# Substitutions in a nanobody modelled against thiamine-phosphate pyrophosphorylase

The target was thiamine-phosphate pyrophosphorylase from an unclassified Nitratiruptor.

Target sequence: MHLPASKIDYIKEAKRAKLFVIVSTHNEEEMKRAQRAGADMITYSPIFPTPNKGVPKGVKSLRKIVCKSKIPVIALGGIVTKRHIHKIKAARAAGFASIRYFVSPL

Starting nanobody (VHH, numbered sequentially along the chain): QVQLVESGGGSVQAGGSLRLSCAASGYTSSIILMAWFRQAPGKGDERVAVIAPWSGRPNYADSVKGRFTISQDNAKNTVYLQMNSLKPEDTALYYCASVNPSNGPNARWNWGQGTQVTVSS

Predicted structure:
């Protein structure tokens, strides 16, 4: 199950149903709330420039989130080149996602 | 279908160590994450450690951080949980779990049968 950060209150019900719960997050506070509520994984977005998504977070911000997170972090947003993927691996994200793939390993 | 077989459980005195193994077989190319969970008597499941097999990045519950280490051997399709400085509170049934989140919004954990760990004071 993939939930927006605004719907974190539904995580306990999803976990009772034995669902794998992913929460979309955009900052550290949303990550911490998702973790405390029992999420299995988060996305962190946007990492790189993405149309209509405001200022990208960048790889340094991703690295900080990964370092603080107690659950796997999936990088999302503007991931289009091998260099982008290399930077995400260097930040030790668990993977990345795009509109074609929900979660991609290399 | 992925099959998960745990081993390495047993009894140990507080302060001791155990190493759990989880061997995966079947359609293992579909596995994106591997995890260890535990269920203590009268309590719900706790996610203890998670690793993405291809990235090697581990995550831990606060209750075990610094004491437990998850690792993997991709050649053997096996993940391990090294448990050091064991406490009576670590007594639980430990299960291995796998998931492919790319199976859509209804992906579920695939569970092993579990291996008992008992820590006596």
């Amino acid at each position: 199950m993939h939930l927006p950060a605004s719907k974190i209150d539904y995580i306990k019900e999803a976990k009772r149903a034995k669902l794998f719960v992913i929460v979309s997050t955009h900052n550290e506070e949303e990550m911490k709330r998702a973790q405390r509520a029992g999420a299995d994984m988060i996305t962190y977005s946007p990492i790189f420039p993405t149309p209509n998504k405001g200022v990208p977070k960048g790889v340094k911000s991703l690295r900080k989130i990964v370092c603080k997170s107690k659950i796997p972090v999936i990088a999302l947003g503007g991931i289009v080149t091998k260099r982008h993927i290399h930077k995400i691996k260097a930040a030790r994200a668990a993977g990345f996602a795009s509109i074609r793939y929900f979660v991609s390993p290399l | 279908q992925v099959q998960l077989v745990e081993s390495g459980g047993g009894s140990v005195q507080a302060g001791g160590s155990l190493r759990l193994s989880c061997a995966a077989s079947g359609y293992t190319s579909s596995i994106i994450l591997m995890a260890w969970f535990r269920q203590a008597p009268g309590k719900g499941d706790e996610r203890v450690a998670v690793i993405a097999p291809w990235s090697g990045r581990p995550n831990y519950a606060d209750s075990v951080k610094g004491r437990f280490t998850i690792s993997q051997d991709n050649a053997k399709n096996t993940v391990y949980l090294q448990m050091n400085s064991l406490k009576p509170e670590d007594t639980a049934l430990y299960y291995c779990a796998s998931v492919n989140p790319s199976n859509g919004p209804n992906a579920r954990w695939n569970w092993g049968q579990g291996t008992q760990v008992t820590v006596s004071s």

All structures and binding changes were computational predictions, not laboratory measurements.

## 1. N59->S

After N59->S, the predicted interface was plausibly less stable than that of the starting nanobody, which remained the reference. In CDR2, N59 had hydrogen-bonded to the backbone of target S69 and rested against target K70 and I71. Serine may have been too short to do both, although the variant could not be placed reliably.

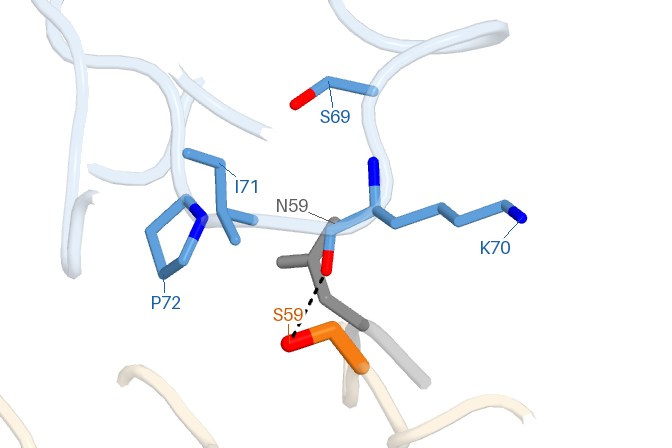
N59->S beside target S69, K70 and I71, with the old side chain gray, the new one orange and target residues blue. Here and below, any dashes link polar atoms that lie close in one sampled model; a bond that most other predictions lack is treated as absent in the text.

## 2. L33->V

The L33->V variant was judged about equivalent to the reference in predicted binding and was not retained. In CDR1, L33 had touched target F20, M41 and P72, whereas the shorter valine made no consistent contact. Some interactions elsewhere also disappeared, but new contacts from binder I31 to target P105 and binder W111 to target K18 may have compensated.

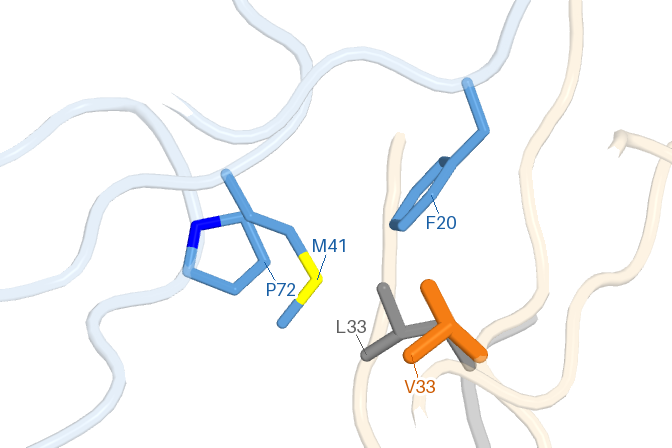
L33->V with target F20, M41 and P72.

## 3. V99->I

Grafting V99->I onto the reference improved its modelled grip, and this design became the reference. Both side chains at this CDR3 position met target F20, and the extra carbon may have fitted the aromatic ring more closely. Binder W54 also gained contacts with target I85 and I88. Framework R47 traded its salt bridge to target D40 and its bond to target A39 for a hydrogen bond to the D40 backbone, and no longer lay near the like-charged target K15.

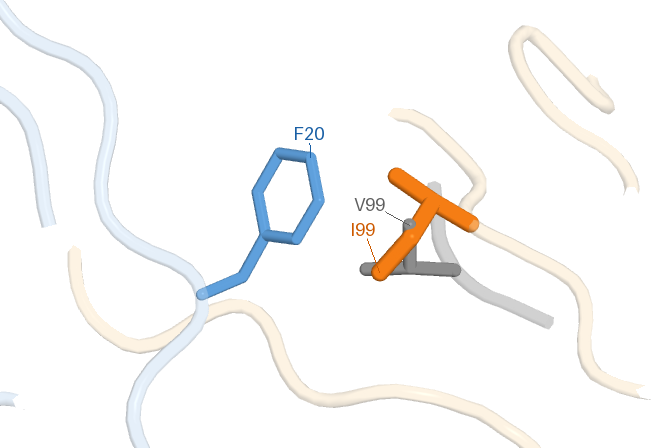
V99->I beside target F20.

## 4. S55->V

S55->V was expected to weaken binding greatly and was discarded. In CDR2, S55 had lain against target R92 and hydrogen-bonded to the backbone of target A93. Valine is branched and lacks a hydroxyl, which probably suited this close approach to the backbone poorly. No dependable binding mode emerged.

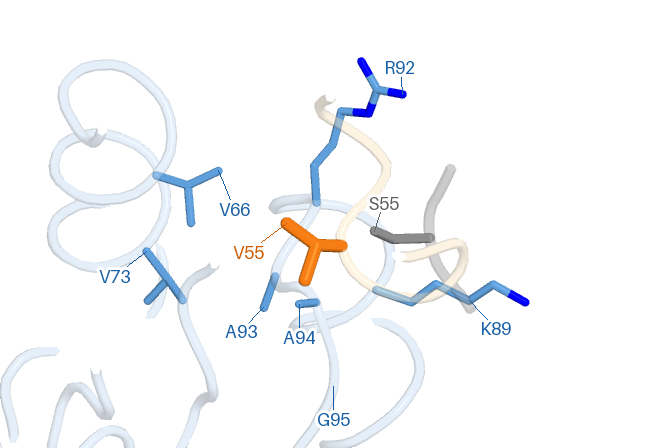
S55->V overlaid on the earlier pose, near target R92, A93 and A94.

## 5. L33->P + S55->D + I99->L

With L33->P + S55->D + I99->L, the modelled interface was plausibly far less stable, and the reference stood. The replaced residues had contacted target F20, P72, R92 and A93, but the variant's placement was uncertain. Proline may have distorted CDR1, aspartate may have crowded the target backbone, or leucine may have fitted target F20 less well. These effects could not be separated.

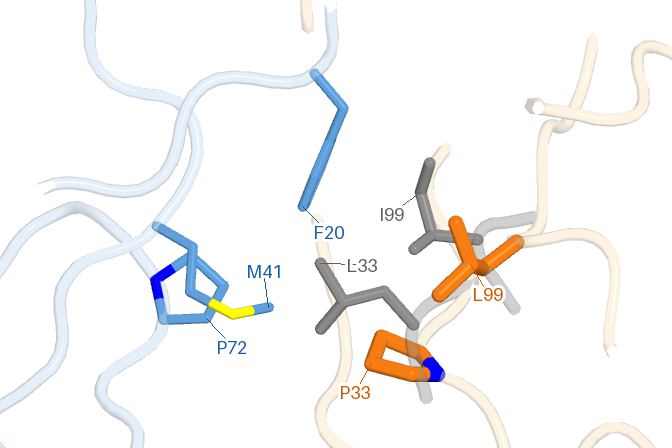
L33->P and I99->L overlaid on the earlier pose, with target F20, M41 and P72.

## 6. R57->L

Compared with the reference, R57->L was judged far worse in predicted binding and was rejected. In CDR2, R57 had contacted target V66 and R92 and hydrogen-bonded to the V66 backbone. Leucine removed the like-charge pairing with target R92, but that relief apparently did not offset the loss of a long, polar side chain. The complex could not be modelled with confidence.

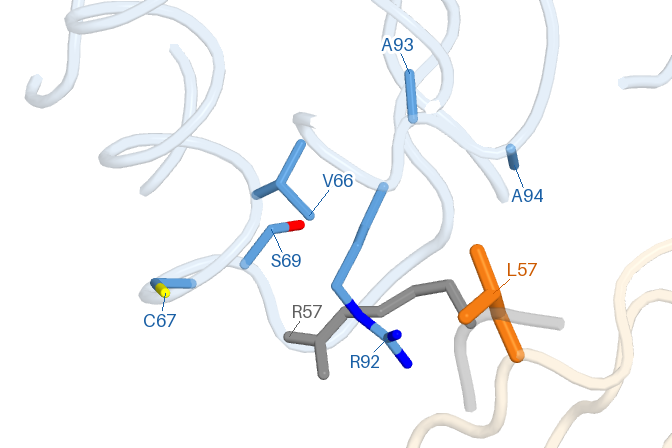
R57->L near target V66 and R92.

## 7. L33->I + R57->E + N59->W

Introducing L33->I + R57->E + N59->W greatly loosened the predicted grip, so the reference was kept. No reliable orientation was found. Glutamate could in principle have complemented target R92, but bulky tryptophan may not have fitted where asparagine had bonded to target S69. No single substitution could be blamed.

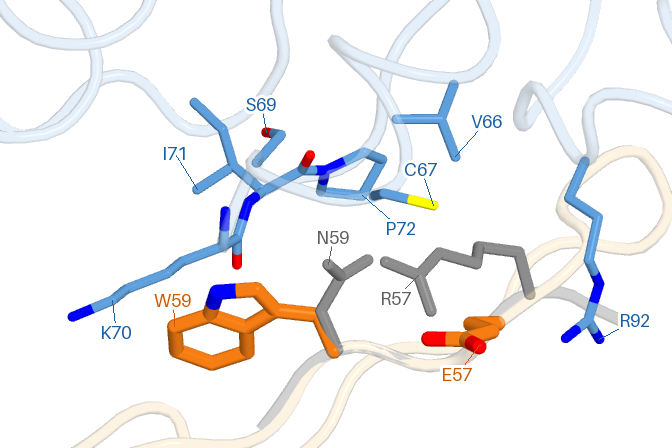
R57->E and N59->W overlaid on the earlier pose, with target V66, S69, K70 and R92.

## 8. V50->I + I99->M

V50->I + I99->M was expected to weaken binding sharply and was not carried forward. V50 in CDR2 had touched target P72, and binder I99 had touched target F20. Both replacements were hydrophobic, yet the variant had no convincing placement, suggesting that shape mattered at one or both sites.

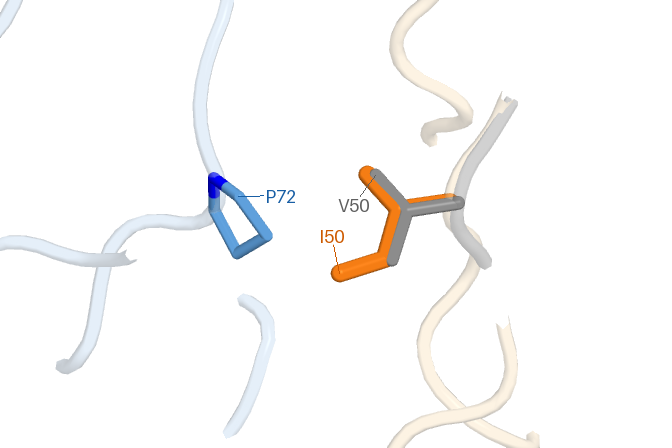
V50->I overlaid on the earlier pose, beside target P72.

## 9. R57->Y + N59->E + A107->L

After R57->Y + N59->E + A107->L, the computed interface was plausibly less stable, and the design was dropped. Binder Y57 and E59 still touched target R92 and K70, respectively, but the hydrogen bonds to target V66 and S69 were gone. In CDR3, L107 kept the backbone bond to target F20 and added packing there, while binder P105 lost its bond to target M1. Together, the losses may have outweighed the added packing.

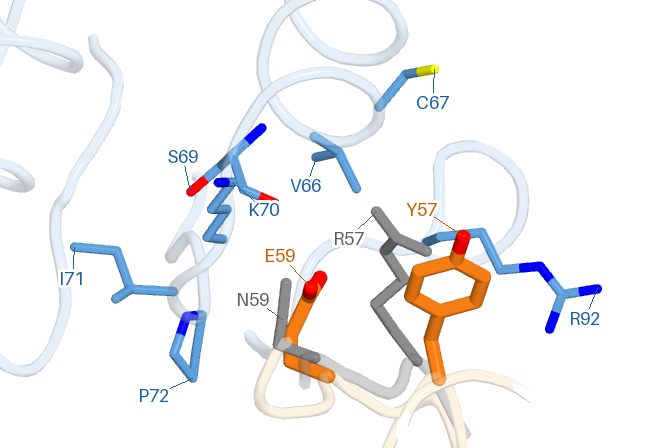
R57->Y and N59->E with target V66, S69, K70 and R92.

## 10. P101->S + G104->D

The P101->S + G104->D variant was judged better in predicted binding and became the reference. Neither CDR3 position had held a steady contact in the previous reference. Afterwards, S101 only grazed target V103 and S104, and binder D104 had no consistent partner. Elsewhere, target D40 regained a salt bridge with binder R47 and a hydrogen bond with binder W109. The benefit may therefore have been indirect, through a change in loop conformation.

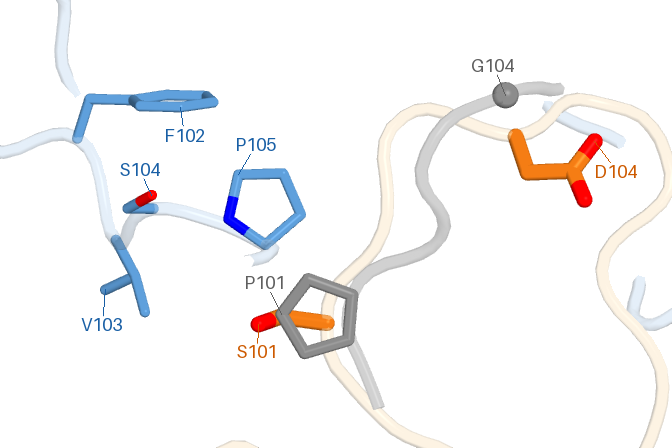
P101->S + G104->D near target V103, S104 and P105.

## 11. W109->F

Grafting W109->F onto the reference greatly loosened its modelled grip, so tryptophan was retained. In CDR3, W109 had lain against target F20 and D40 and hydrogen-bonded to the latter. Phenylalanine has a smaller ring and no NH donor, which may explain why no secure binding mode was found.

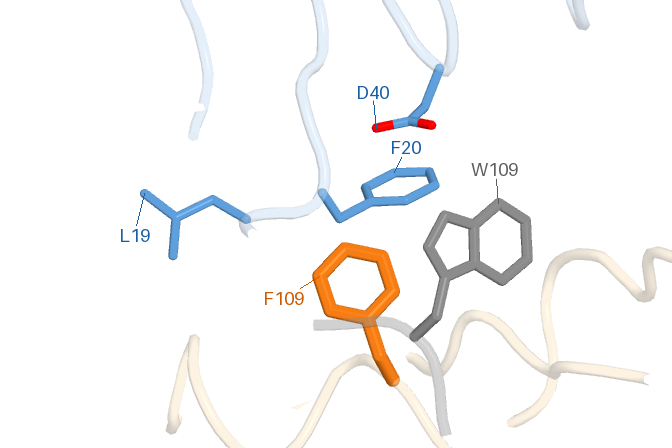
W109->F overlaid on the earlier pose, with target L19, F20 and D40.

## 12. W54->L

W54->L was expected to weaken binding severely and was rejected. In CDR2, W54 had covered a largely nonpolar patch formed by target I85, I88, K89, A94, G95 and F96. Leucine was probably too small to span it, although the variant's position remained unresolved.

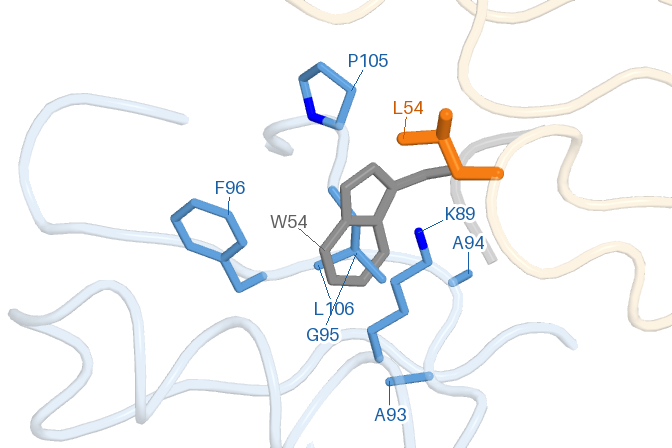
W54->L among target K89, A94, G95 and F96.

## 13. L33->I + S101->Y

With L33->I + S101->Y, the predicted interface was plausibly far less stable, and the reference was unchanged. Binder I33 kept the contact with target P72 but exchanged target F20 for M41, while binder Y101 settled against target V103. These contacts did not readily explain so large a decline, since valine at position 33 had lost the F20 contact without evident cost.

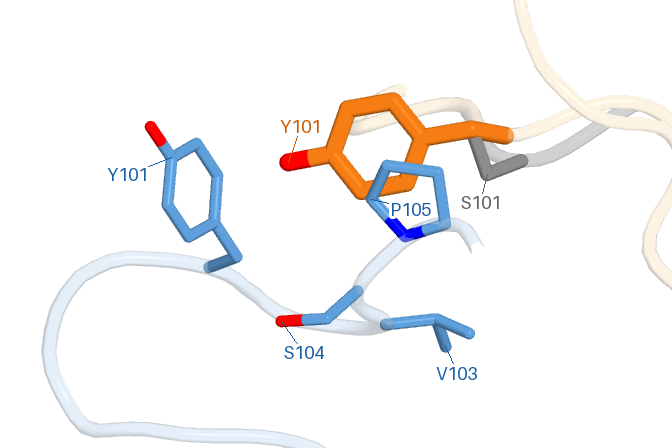
S101->Y beside target V103, S104 and P105.

## 14. R57->L

Assessed on the updated reference, R57->L was again judged far worse in predicted binding and was discarded. This time the nanobody adopted a shifted pose, in which leucine touched target R92 but lost both the packing and the hydrogen bond at target V66. New interactions, including a salt bridge from binder D45 to target K18, apparently did not compensate.

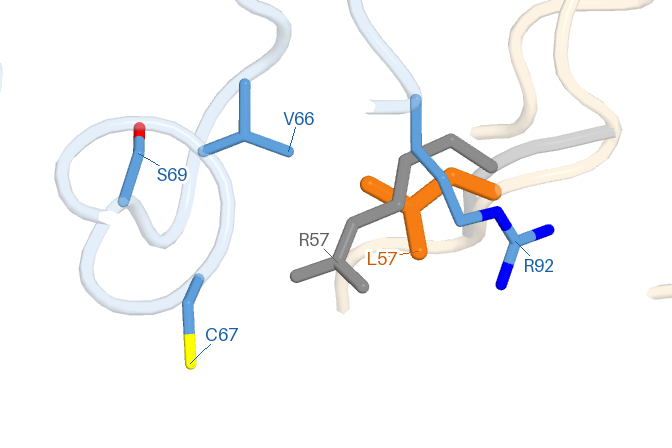
R57->L with target V66, C67, S69 and R92.

## 15. I32->L + A52->S + R57->Y

Adding I32->L + A52->S + R57->Y improved the predicted grip, and this design became the reference. In CDR1, L32 packed against target M41, which isoleucine had only brushed. In CDR2, S52 kept the contact with target A94 and added a hydrogen bond to its backbone. Binder Y57 gave up arginine's hydrogen bond but spanned target V66 and R92 without charge repulsion. Any of these may have helped, but none was isolated, and tyrosine had also appeared in the less favorable design 9.

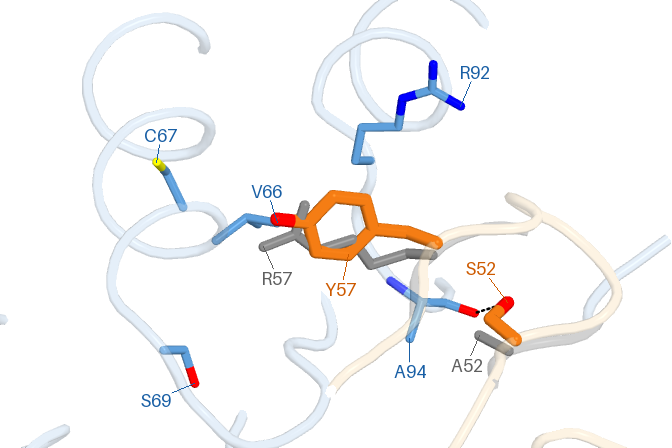
A52->S and R57->Y with target V66, R92 and A94.

## 16. N59->S + P105->L

After N59->S + P105->L, the modelled interface was plausibly far less stable, and neither substitution was kept. Binder S59 lost target S69 and I71 and scarcely reached target K70. In CDR3, L105 preserved the backbone bond to target M1. Together with design 1, this implicated serine, although leucine may have added to the decline.

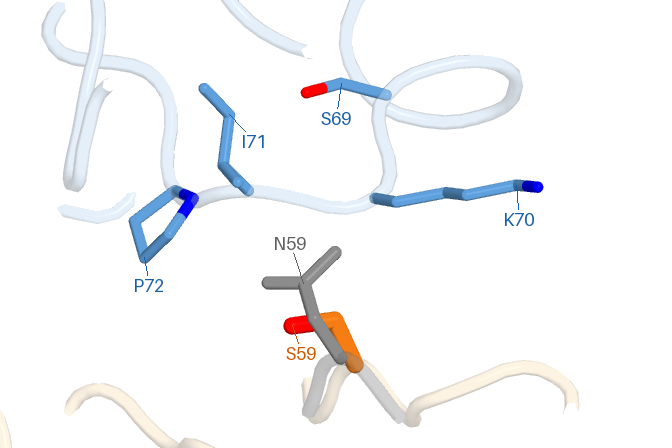
N59->S beside target S69, K70 and I71.

## 17. Y57->G + P105->M

The Y57->G + P105->M variant was judged far worse in predicted binding and was rejected. Glycine removed the side chain that had spanned target V66 and R92, and methionine replaced a rigid proline whose backbone had bonded to target M1. Lost packing and greater loop flexibility were possible causes, but no trustworthy complex was obtained.

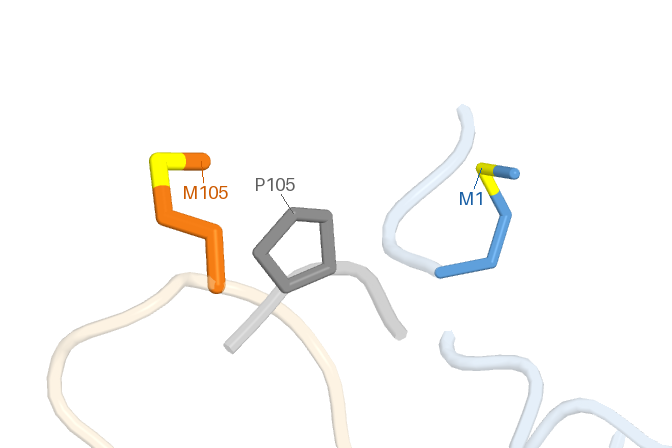
P105->M overlaid on the earlier pose, beside target M1.

## Final design and predicted preferences

Design 15 was the best overall, with far better predicted binding than the start. It carried I32->L + A52->S + R57->Y + V99->I + P101->S + G104->D.

Final sequence: QVQLVESGGGSVQAGGSLRLSCAASGYTSSILLMAWFRQAPGKGDERVAVISPWSGYPNYADSVKGRFTISQDNAKNTVYLQMNSLKPEDTALYYCASINSSNDPNARWNWGQGTQVTVSS

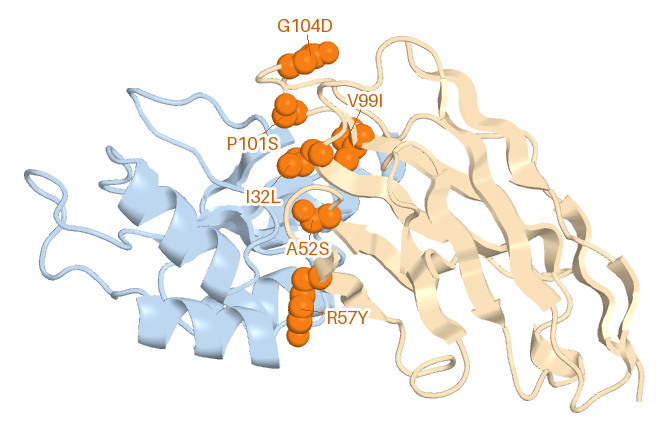
The final complex, with the target pale blue, the binder pale orange and side chains that differ from the start as orange spheres.

The predictions favored tryptophans at two binder positions: W54 on the patch around target I88 and F96, and W109 between target F20 and D40. Aliphatic binder residues L32, L33, V50 and I99 covered target F20, M41 and P72. Small polar binder residues S52, S55 and N59 hydrogen-bonded to the target backbone, as did the CDR3 main chain at 105 and 107, while binder R47 and D62 formed salt bridges with target D40 and K70. Binder position 57 fared best with a side chain reaching both target V66 and R92, and binder S101 and D104 were favored as a pair despite little direct contact.

The predictions argued against shrinking either tryptophan, shortening binder N59, or placing valine at binder position 55 or leucine at 57.